# Single-residue variants of a nanobody against a glutaredoxin domain-containing protein

The target was a glutaredoxin domain-containing protein from Flavobacteriaceae.

Target sequence (possibly one domain of the protein): MKLTVKTIILNTFFSLIFLFNTSVIEDQNQFKNNNIQDVIIVYGSDTCHYCLDTKTFLNKNNIKYTYYDIDENEKALNEMLNKLREKKISVSDLKIPVIDKNGNIFTNNIKFEDFLNKIKE

Starting nanobody, numbered sequentially along the chain: QVQLVESGGGLVQAGGSLRLSCAASGRGSIIIAMAWFRRAPGKEREFVAAIIFYDGRTYYTDSVKGRFTISRDHAKNTVSLQMNSLRPEDTAVYYCAADLIRSDDNDEPISWGQGTRVTVSA

The predicted pose of the binder on its target:
Amino acid sequence: MKLTVKTIILNTFFSLIFLFNTSVIEDQNQFKNNNIQDVIIVYGSDTCHYCLDTKTFLNKNNIKYTYYDIDENEKALNEMLNKLREKKISVSDLKIPVIDKNGNIFTNNIKFEDFLNKIKE
Amino acid sequence: QVQLVESGGGLVQAGGSLRLSCAASGRGSIIIAMAWFRRAPGKEREFVAAIIFYDGRTYYTDSVKGRFTISRDHAKNTVSLQMNSLRPEDTAVYYCAADLIRSDDNDEPISWGQGTRVTVSA
Repeated sequence: MKLTVKTIILNTFFSLIFLFNTSVIEDQNQFKNNNIQDVIIVYGSDTCHYCLDTKTFLNKNNIKYTYYDIDENEKALNEMLNKLREKKISVSDLKIPVIDKNGNIFTNNIKFEDFLNKIKE
Repeated sequence: QVQLVESGGGLVQAGGSLRLSCAASGRGSIIIAMAWFRRAPGKEREFVAAIIFYDGRTYYTDSVKGRFTISRDHAKNTVSLQMNSLRPEDTAVYYCAADLIRSDDNDEPISWGQGTRVTVSA
């Protein structure tokens, strides 16, 4: 197995960004209420095929969501990055879309069909 | 695709100053951080400085702290490296790098410039 220069440099760059994001993870407990509608925020881009496919999937399943285009909305971009930082989710090698479902933040870092199912569950 | 172009390298005497600049151009990827790396002859590329775009935090390798300052032009995706009190040990090719948000599996997470040469003479 061979490590490329890009792989070595990526690990170094990743380590520096990750090390300087120093937040403590805290557990949160919530009570489930009847008739609470899920609050789903999708951070994506109109030039991102996965982001467009996610919108199509949510629309097809009648799932309500708020969509922010982080290419065009710097405030939404910063909001997304702050949420990832608070949850200690690395932004190195970050791939969009990013989902905030009821404060549960997750990224497009698994098989895309599984990612979509995770939004629905 | 983001392209990075460095400028400002050259020959300078020890104790002198240089200001490097890196301009980012292109569409399709969002830059979340930019950094400077350097490679001296016969050595591995090493980290020099970084700036995080969303909150402005900066990081420096120990050997340049107090001498080098990384800054961002607020109006543009451009960063600068002010290098003061230069030493012969700072002689290297300096590379700009950008950490990108990926929108596709084939996107590279880091974009690199081609480098600008800095030579510090005794």

All structures and effects on binding described here were predicted by computation, and none was measured experimentally.

Trial 1. Arg102Lys, in the binder's CDR3, lowered predicted affinity relative to the starting design. The arginine had formed a salt bridge with target Asp93 and lain against Asp93 and Lys95, while its backbone hydrogen-bonded to those of Leu94 and Ile96. The lysine variant could not be placed reliably, suggesting that positive charge alone was insufficient here.

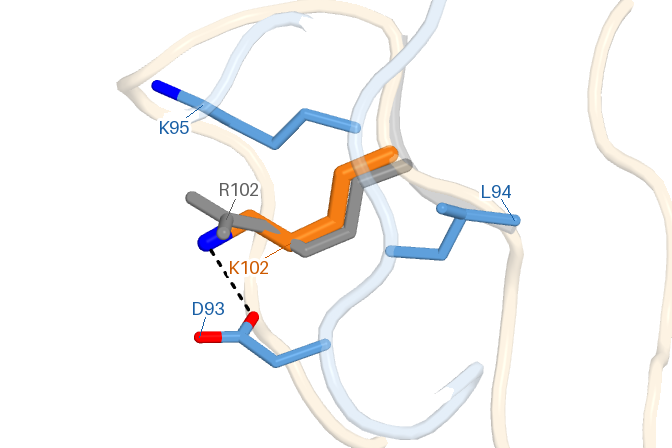
Arg102Lys beside target Asp93, Leu94 and Lys95, with the old side chain gray, the new one orange and target residues blue. Each close-up shows one of several predicted models, with close polar atoms joined by dashes; the text counts only contacts that most of the models share.

Trial 2. With Ser103Gly, also in CDR3, the modelled interaction got weaker. Serine had rested against target Cys48 and Ile96, whereas the variant had no well-defined binding position. Removing the side chain may have cost that packing or loosened the loop.

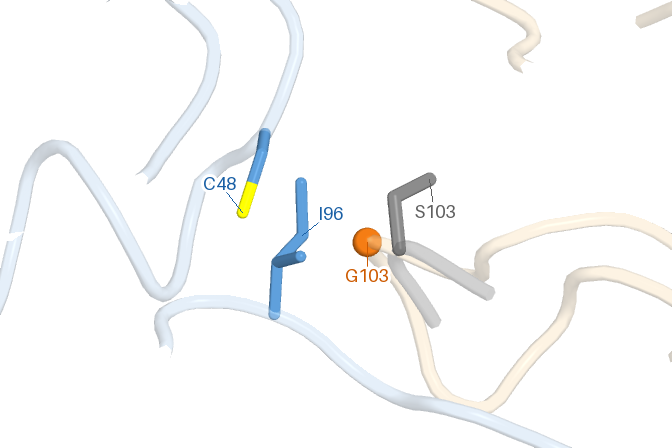
Ser103Gly with target Cys48 and Ile96.

Trial 3. Ile32Leu, in CDR1, left predicted affinity about the same. Both isomers touched target Leu81 and Val91, so this hydrophobic patch appeared to accept either shape. A hydrogen bond from binder Arg57 to target Asn21 disappeared without evident cost. The change was not kept.

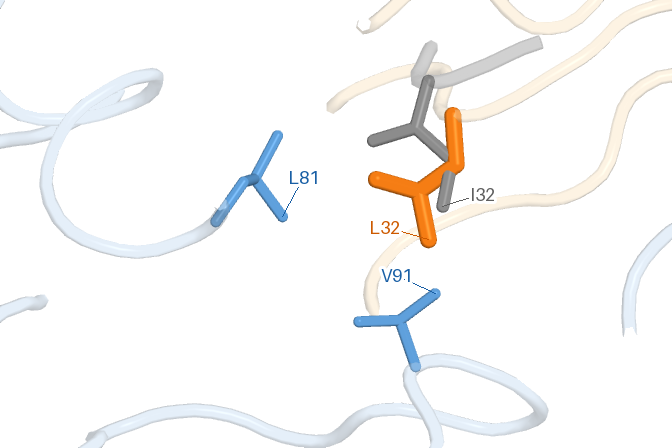
Ile32Leu with target Leu81 and Val91.

Trial 4. The CDR1 change Ile30Glu made the nanobody less likely to bind, by the model. Isoleucine had contacted target Ile70, Asp71 and Leu77. The variant's placement was uncertain, but a carboxylate would plausibly be unfavorable beside two hydrophobic side chains and another acid.

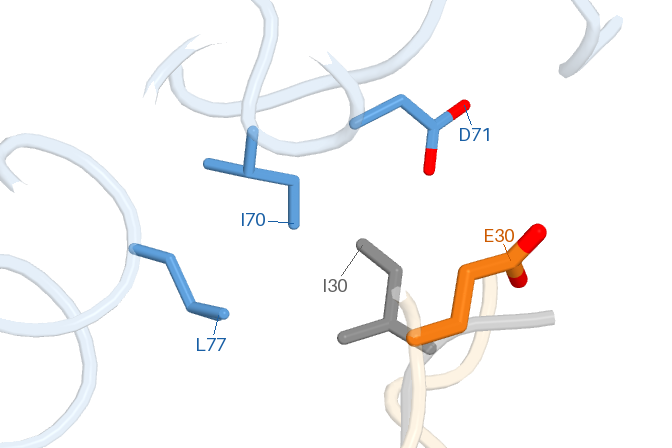
Ile30Glu, laid onto the earlier design's pose, with target Ile70, Asp71 and Leu77.

Trial 5. Predicted affinity fell with Asp105Pro in CDR3. The aspartate had packed against and hydrogen-bonded to target Tyr50, and had formed a salt bridge with Lys95. Proline can supply neither polar interaction and restricts the backbone, which may explain why no dependable complex emerged.

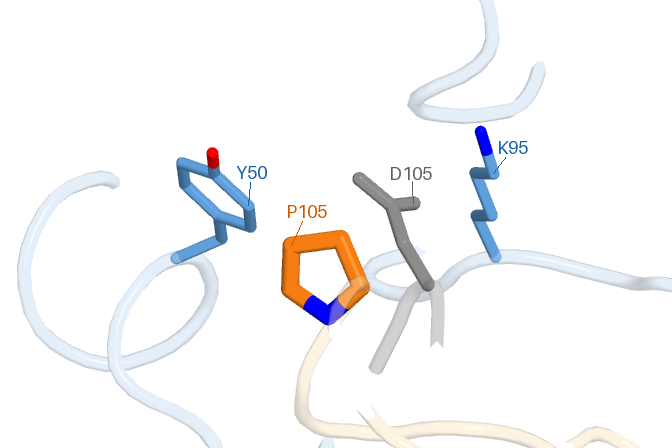
Asp105Pro with target Tyr50 and Lys95.

Trial 6. Ile101Leu, in CDR3, weakened the modelled interaction. Isoleucine had sat against target Leu94 and Ile96, and the leucine's contacts could not be established. Since both residues are hydrophobic, the position of the side-chain branch probably mattered more here than at binder position 32.

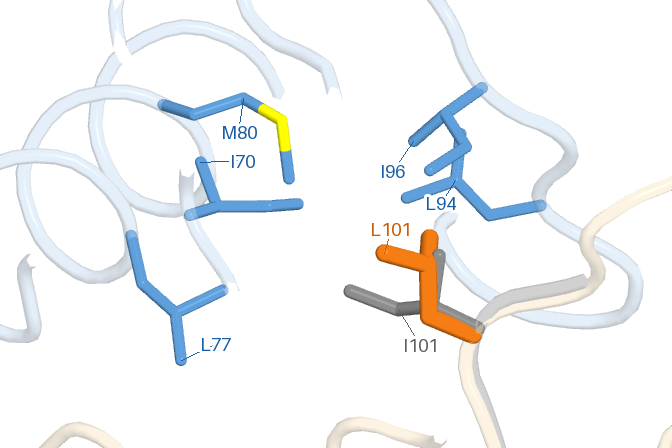
Ile101Leu, laid onto the earlier design's pose, with target Ile70, Leu77, Met80, Leu94 and Ile96.

Trial 7. Arg102Tyr decreased predicted affinity. The binder's orientation became uncertain, and a neutral aromatic ring could not have reproduced the arginine's salt bridge to target Asp93, a likely part of the loss.

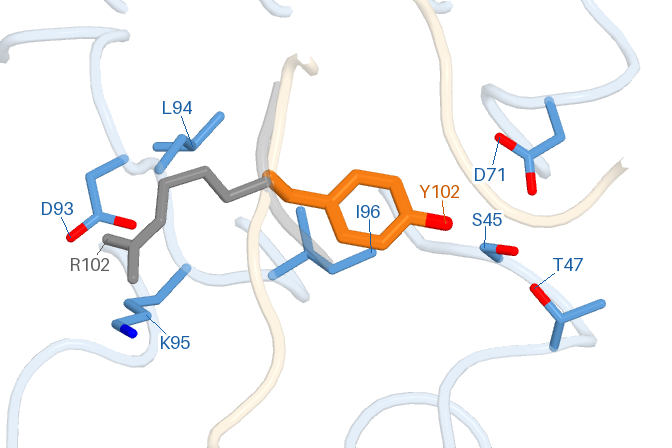
Arg102Tyr with target Ser45, Thr47, Asp71 and Asp93 through Ile96.

Trial 8. With Arg102Ser, predicted affinity fell sharply. Again there was no reliable binding geometry. Serine presumably lacked both the charge to pair with target Asp93 and the length to lie along Asp93 and Lys95.

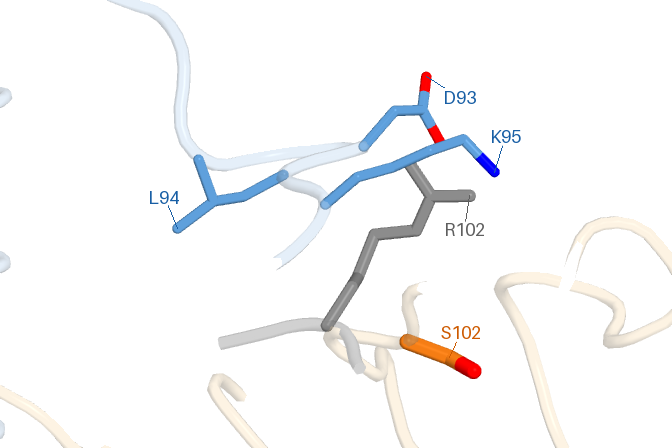
Arg102Ser with target Asp93, Leu94 and Lys95.

Trial 9. Asp105Thr left the nanobody less likely to bind, by the model. Its contacts were unresolved. Threonine can form hydrogen bonds but, like proline, cannot replace the salt bridge to target Lys95, which pointed to a role for the negative charge. The starting sequence remained the working design.

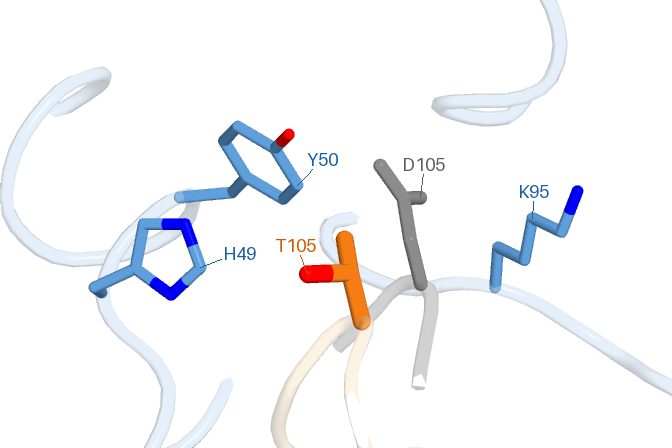
Asp105Thr with target His49, Tyr50 and Lys95.

Trial 10. Ser103Lys made the modelled interaction much stronger. Lysine retained the packing against target Cys48 and Ile96, and added a hydrogen bond to Thr47 and a salt bridge to Asp71. Its long chain and charged tip probably reached partners unavailable to serine. The binder also shifted, losing the hydrogen bond from its Arg57 to target Asn21 and the contact of its Ile110 with target Leu10. This variant became the working design.

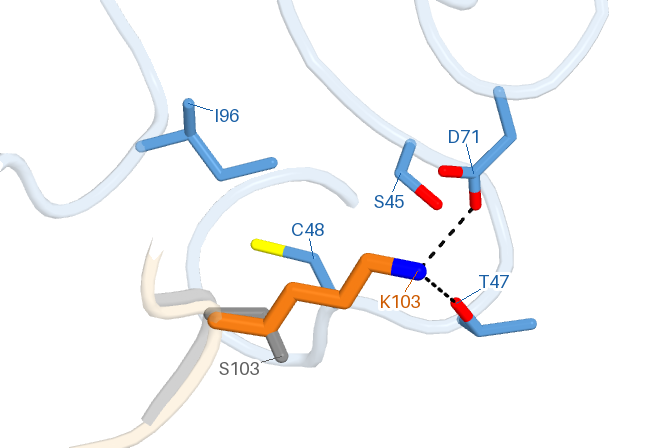
Ser103Lys with target Ser45, Thr47, Cys48, Asp71 and Ile96.

Trial 11. Predicted affinity hardly moved with Arg57Leu in CDR2. In the working design, the arginine lay near the similarly charged target Arg85. Leucine removed that pairing and the binder moved, but the new side chain found no lasting partner. Any repulsion may therefore have been minor, and Arg57 was retained.

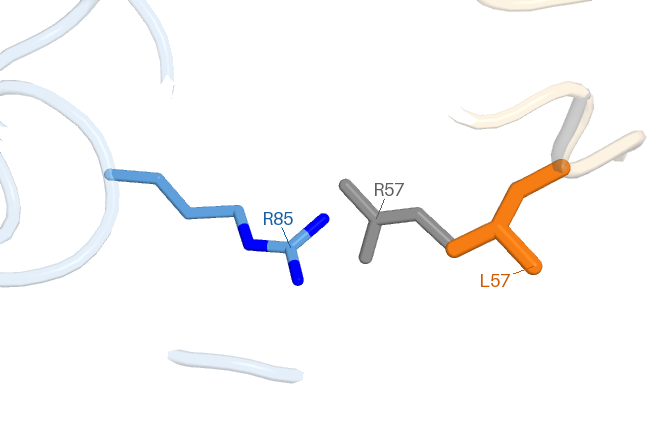
Arg57Leu near target Arg85, with the old binder laid onto the new pose.

Trial 12. Arg102Trp greatly weakened the modelled interaction. Although close to the positive charge of target Lys95, the arginine had kept its salt bridge to Asp93 and its backbone bonds to Leu94 and Ile96. The tryptophan variant had no convincing placement, so aromatic bulk seemed a poor substitute even with binder Lys103 present.

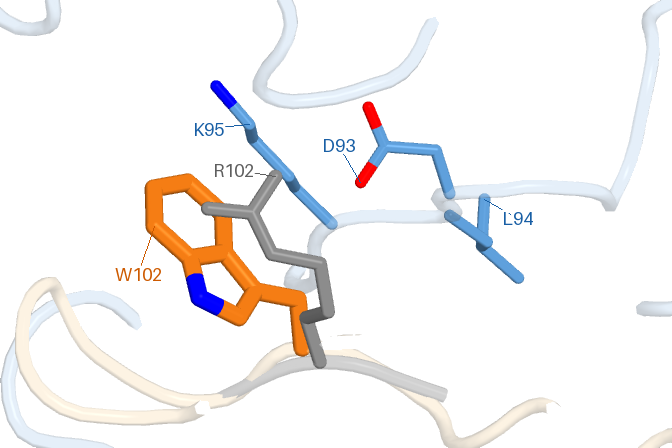
Arg102Trp with target Asp93, Leu94 and Lys95.

Trial 13. With Tyr54Leu, in CDR2, predicted affinity rose. Tyrosine had lain against Asn78, Leu81 and Asn82 on a target helix and hydrogen-bonded to Asn82. Leucine touched the same residues without that bond, while the binder shifted and its Ile110 regained contact with target Leu10. The smaller side chain may have allowed better seating overall. The change joined Ser103Lys in the working design.

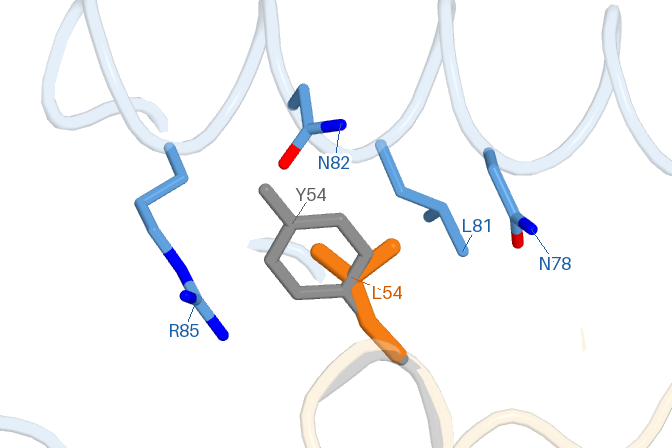
Tyr54Leu near target Asn78, Leu81, Asn82 and Arg85, with the old binder laid onto the new pose.

Trial 14. Arg57Leu, now made alongside Leu54, again had no appreciable effect on predicted affinity. As before, it removed a positive charge near target Arg85 without forming a persistent contact, and it was not carried forward.

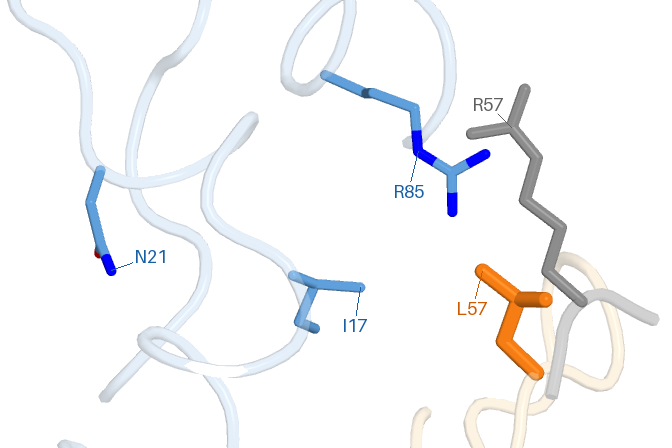
Arg57Leu with target Ile17, Asn21 and Arg85.

Trial 15. Arg102Gly produced a large decrease in predicted affinity. The backbone hydrogen bonds to target Leu94 and Ile96 survived, but the Asp93 salt bridge and the side-chain packing did not. Binder Lys103 also lost a hydrogen bond to target Ser45, and binder Asp104 lost its hydrogen bond and packing with target His49. The arginine side chain thus appeared both to grip the target and to help position its CDR3 neighbors.

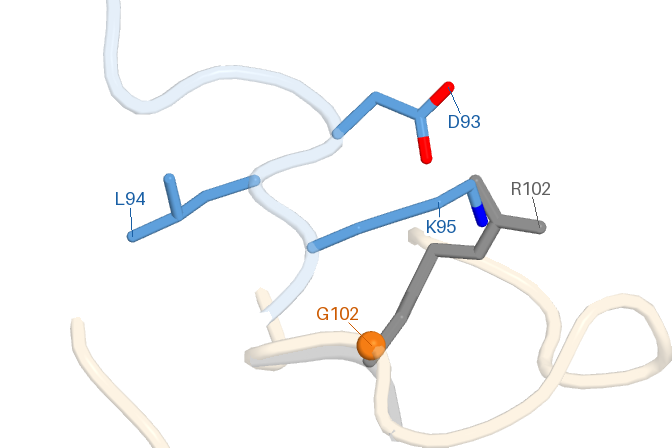
Arg102Gly with target Asp93, Leu94 and Lys95.

Trial 16. After Arg57Glu, the nanobody was about as likely to bind as before, by the model. Reversing the charge could in principle have created an attraction to target Arg85, but glutamate made no stable contact. The working design stayed as it was.

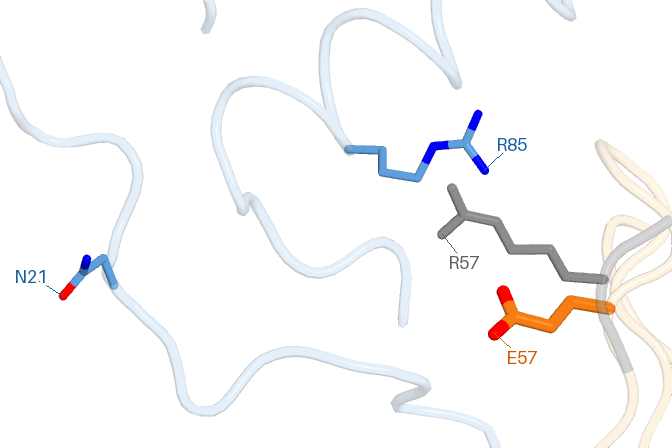
Arg57Glu with target Asn21 and Arg85.

Trial 17. Ala35Leu, in CDR1, left the strength of the modelled interaction essentially unchanged. Alanine had touched target Phe13, whereas leucine had no consistent partner, and binder Ile110 lost contact with target Leu10. The contacts did not explain why these losses were tolerated. Ala35 was retained.

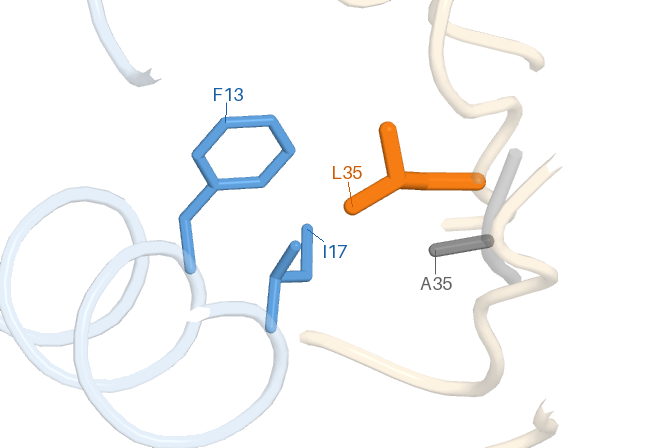
Ala35Leu with target Phe13 and Ile17.

Trial 18. Asp55Tyr, in CDR2, lowered predicted affinity. Aspartate had formed a salt bridge with target Arg85. Tyrosine instead lay against Arg85 and hydrogen-bonded to it and to Asn82, and binder Arg57 was no longer close to that target arginine. These gains apparently failed to offset the lost charge pair, and the change was dropped.

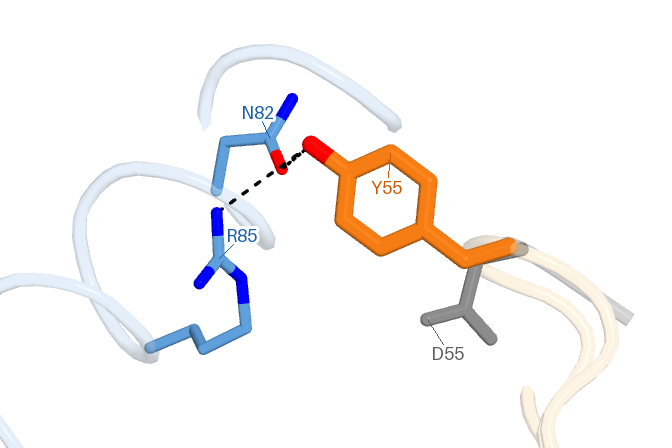
Asp55Tyr with target Asn82 and Arg85.

The best design overall carried Tyr54Leu and Ser103Lys. Its interface was modelled with confidence, and its predicted affinity was far higher than that of the starting nanobody.

Final sequence: QVQLVESGGGLVQAGGSLRLSCAASGRGSIIIAMAWFRRAPGKEREFVAAIIFLDGRTYYTDSVKGRFTISRDHAKNTVSLQMNSLRPEDTAVYYCAADLIRKDDNDEPISWGQGTRVTVSA

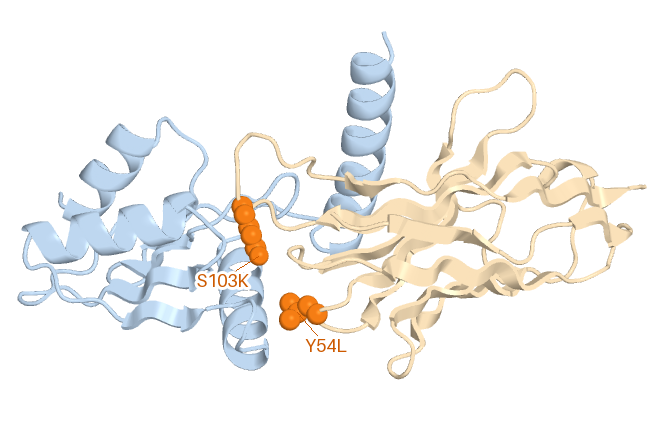
The whole final complex, with the target pale blue, the binder pale orange and the changed side chains, Leu54 and Lys103, as orange spheres.

Against this target, the predictions favored a CDR3 with charged side chains matched to the target's loops: binder Arg102 to Asp93, Lys103 to Asp71 and Asp105 to Lys95. Lysine at 103 gave the largest gain, and no tested replacement matched arginine at 102 or aspartate at 105. They also favored isoleucine at binder positions 30 and 101 against hydrophobic target residues, leucine over tyrosine at 54 beside target Leu81, and aspartate at 55 opposite target Arg85.

Binder Phe37, Phe47, Ile52, Tyr59, Ile110 and Trp112 helped cover the hydrophobic target helix bearing Ile9, Leu10, Phe13, Phe14 and Ile17, although these positions were not varied. Binder positions 32, 35 and 57 tolerated the changes tried without benefiting. The predictions argued against replacing Arg102, even with lysine, removing the negative charge at 55 or 105, placing an acid at 30, introducing glycine at 103, or exchanging Ile101 for leucine.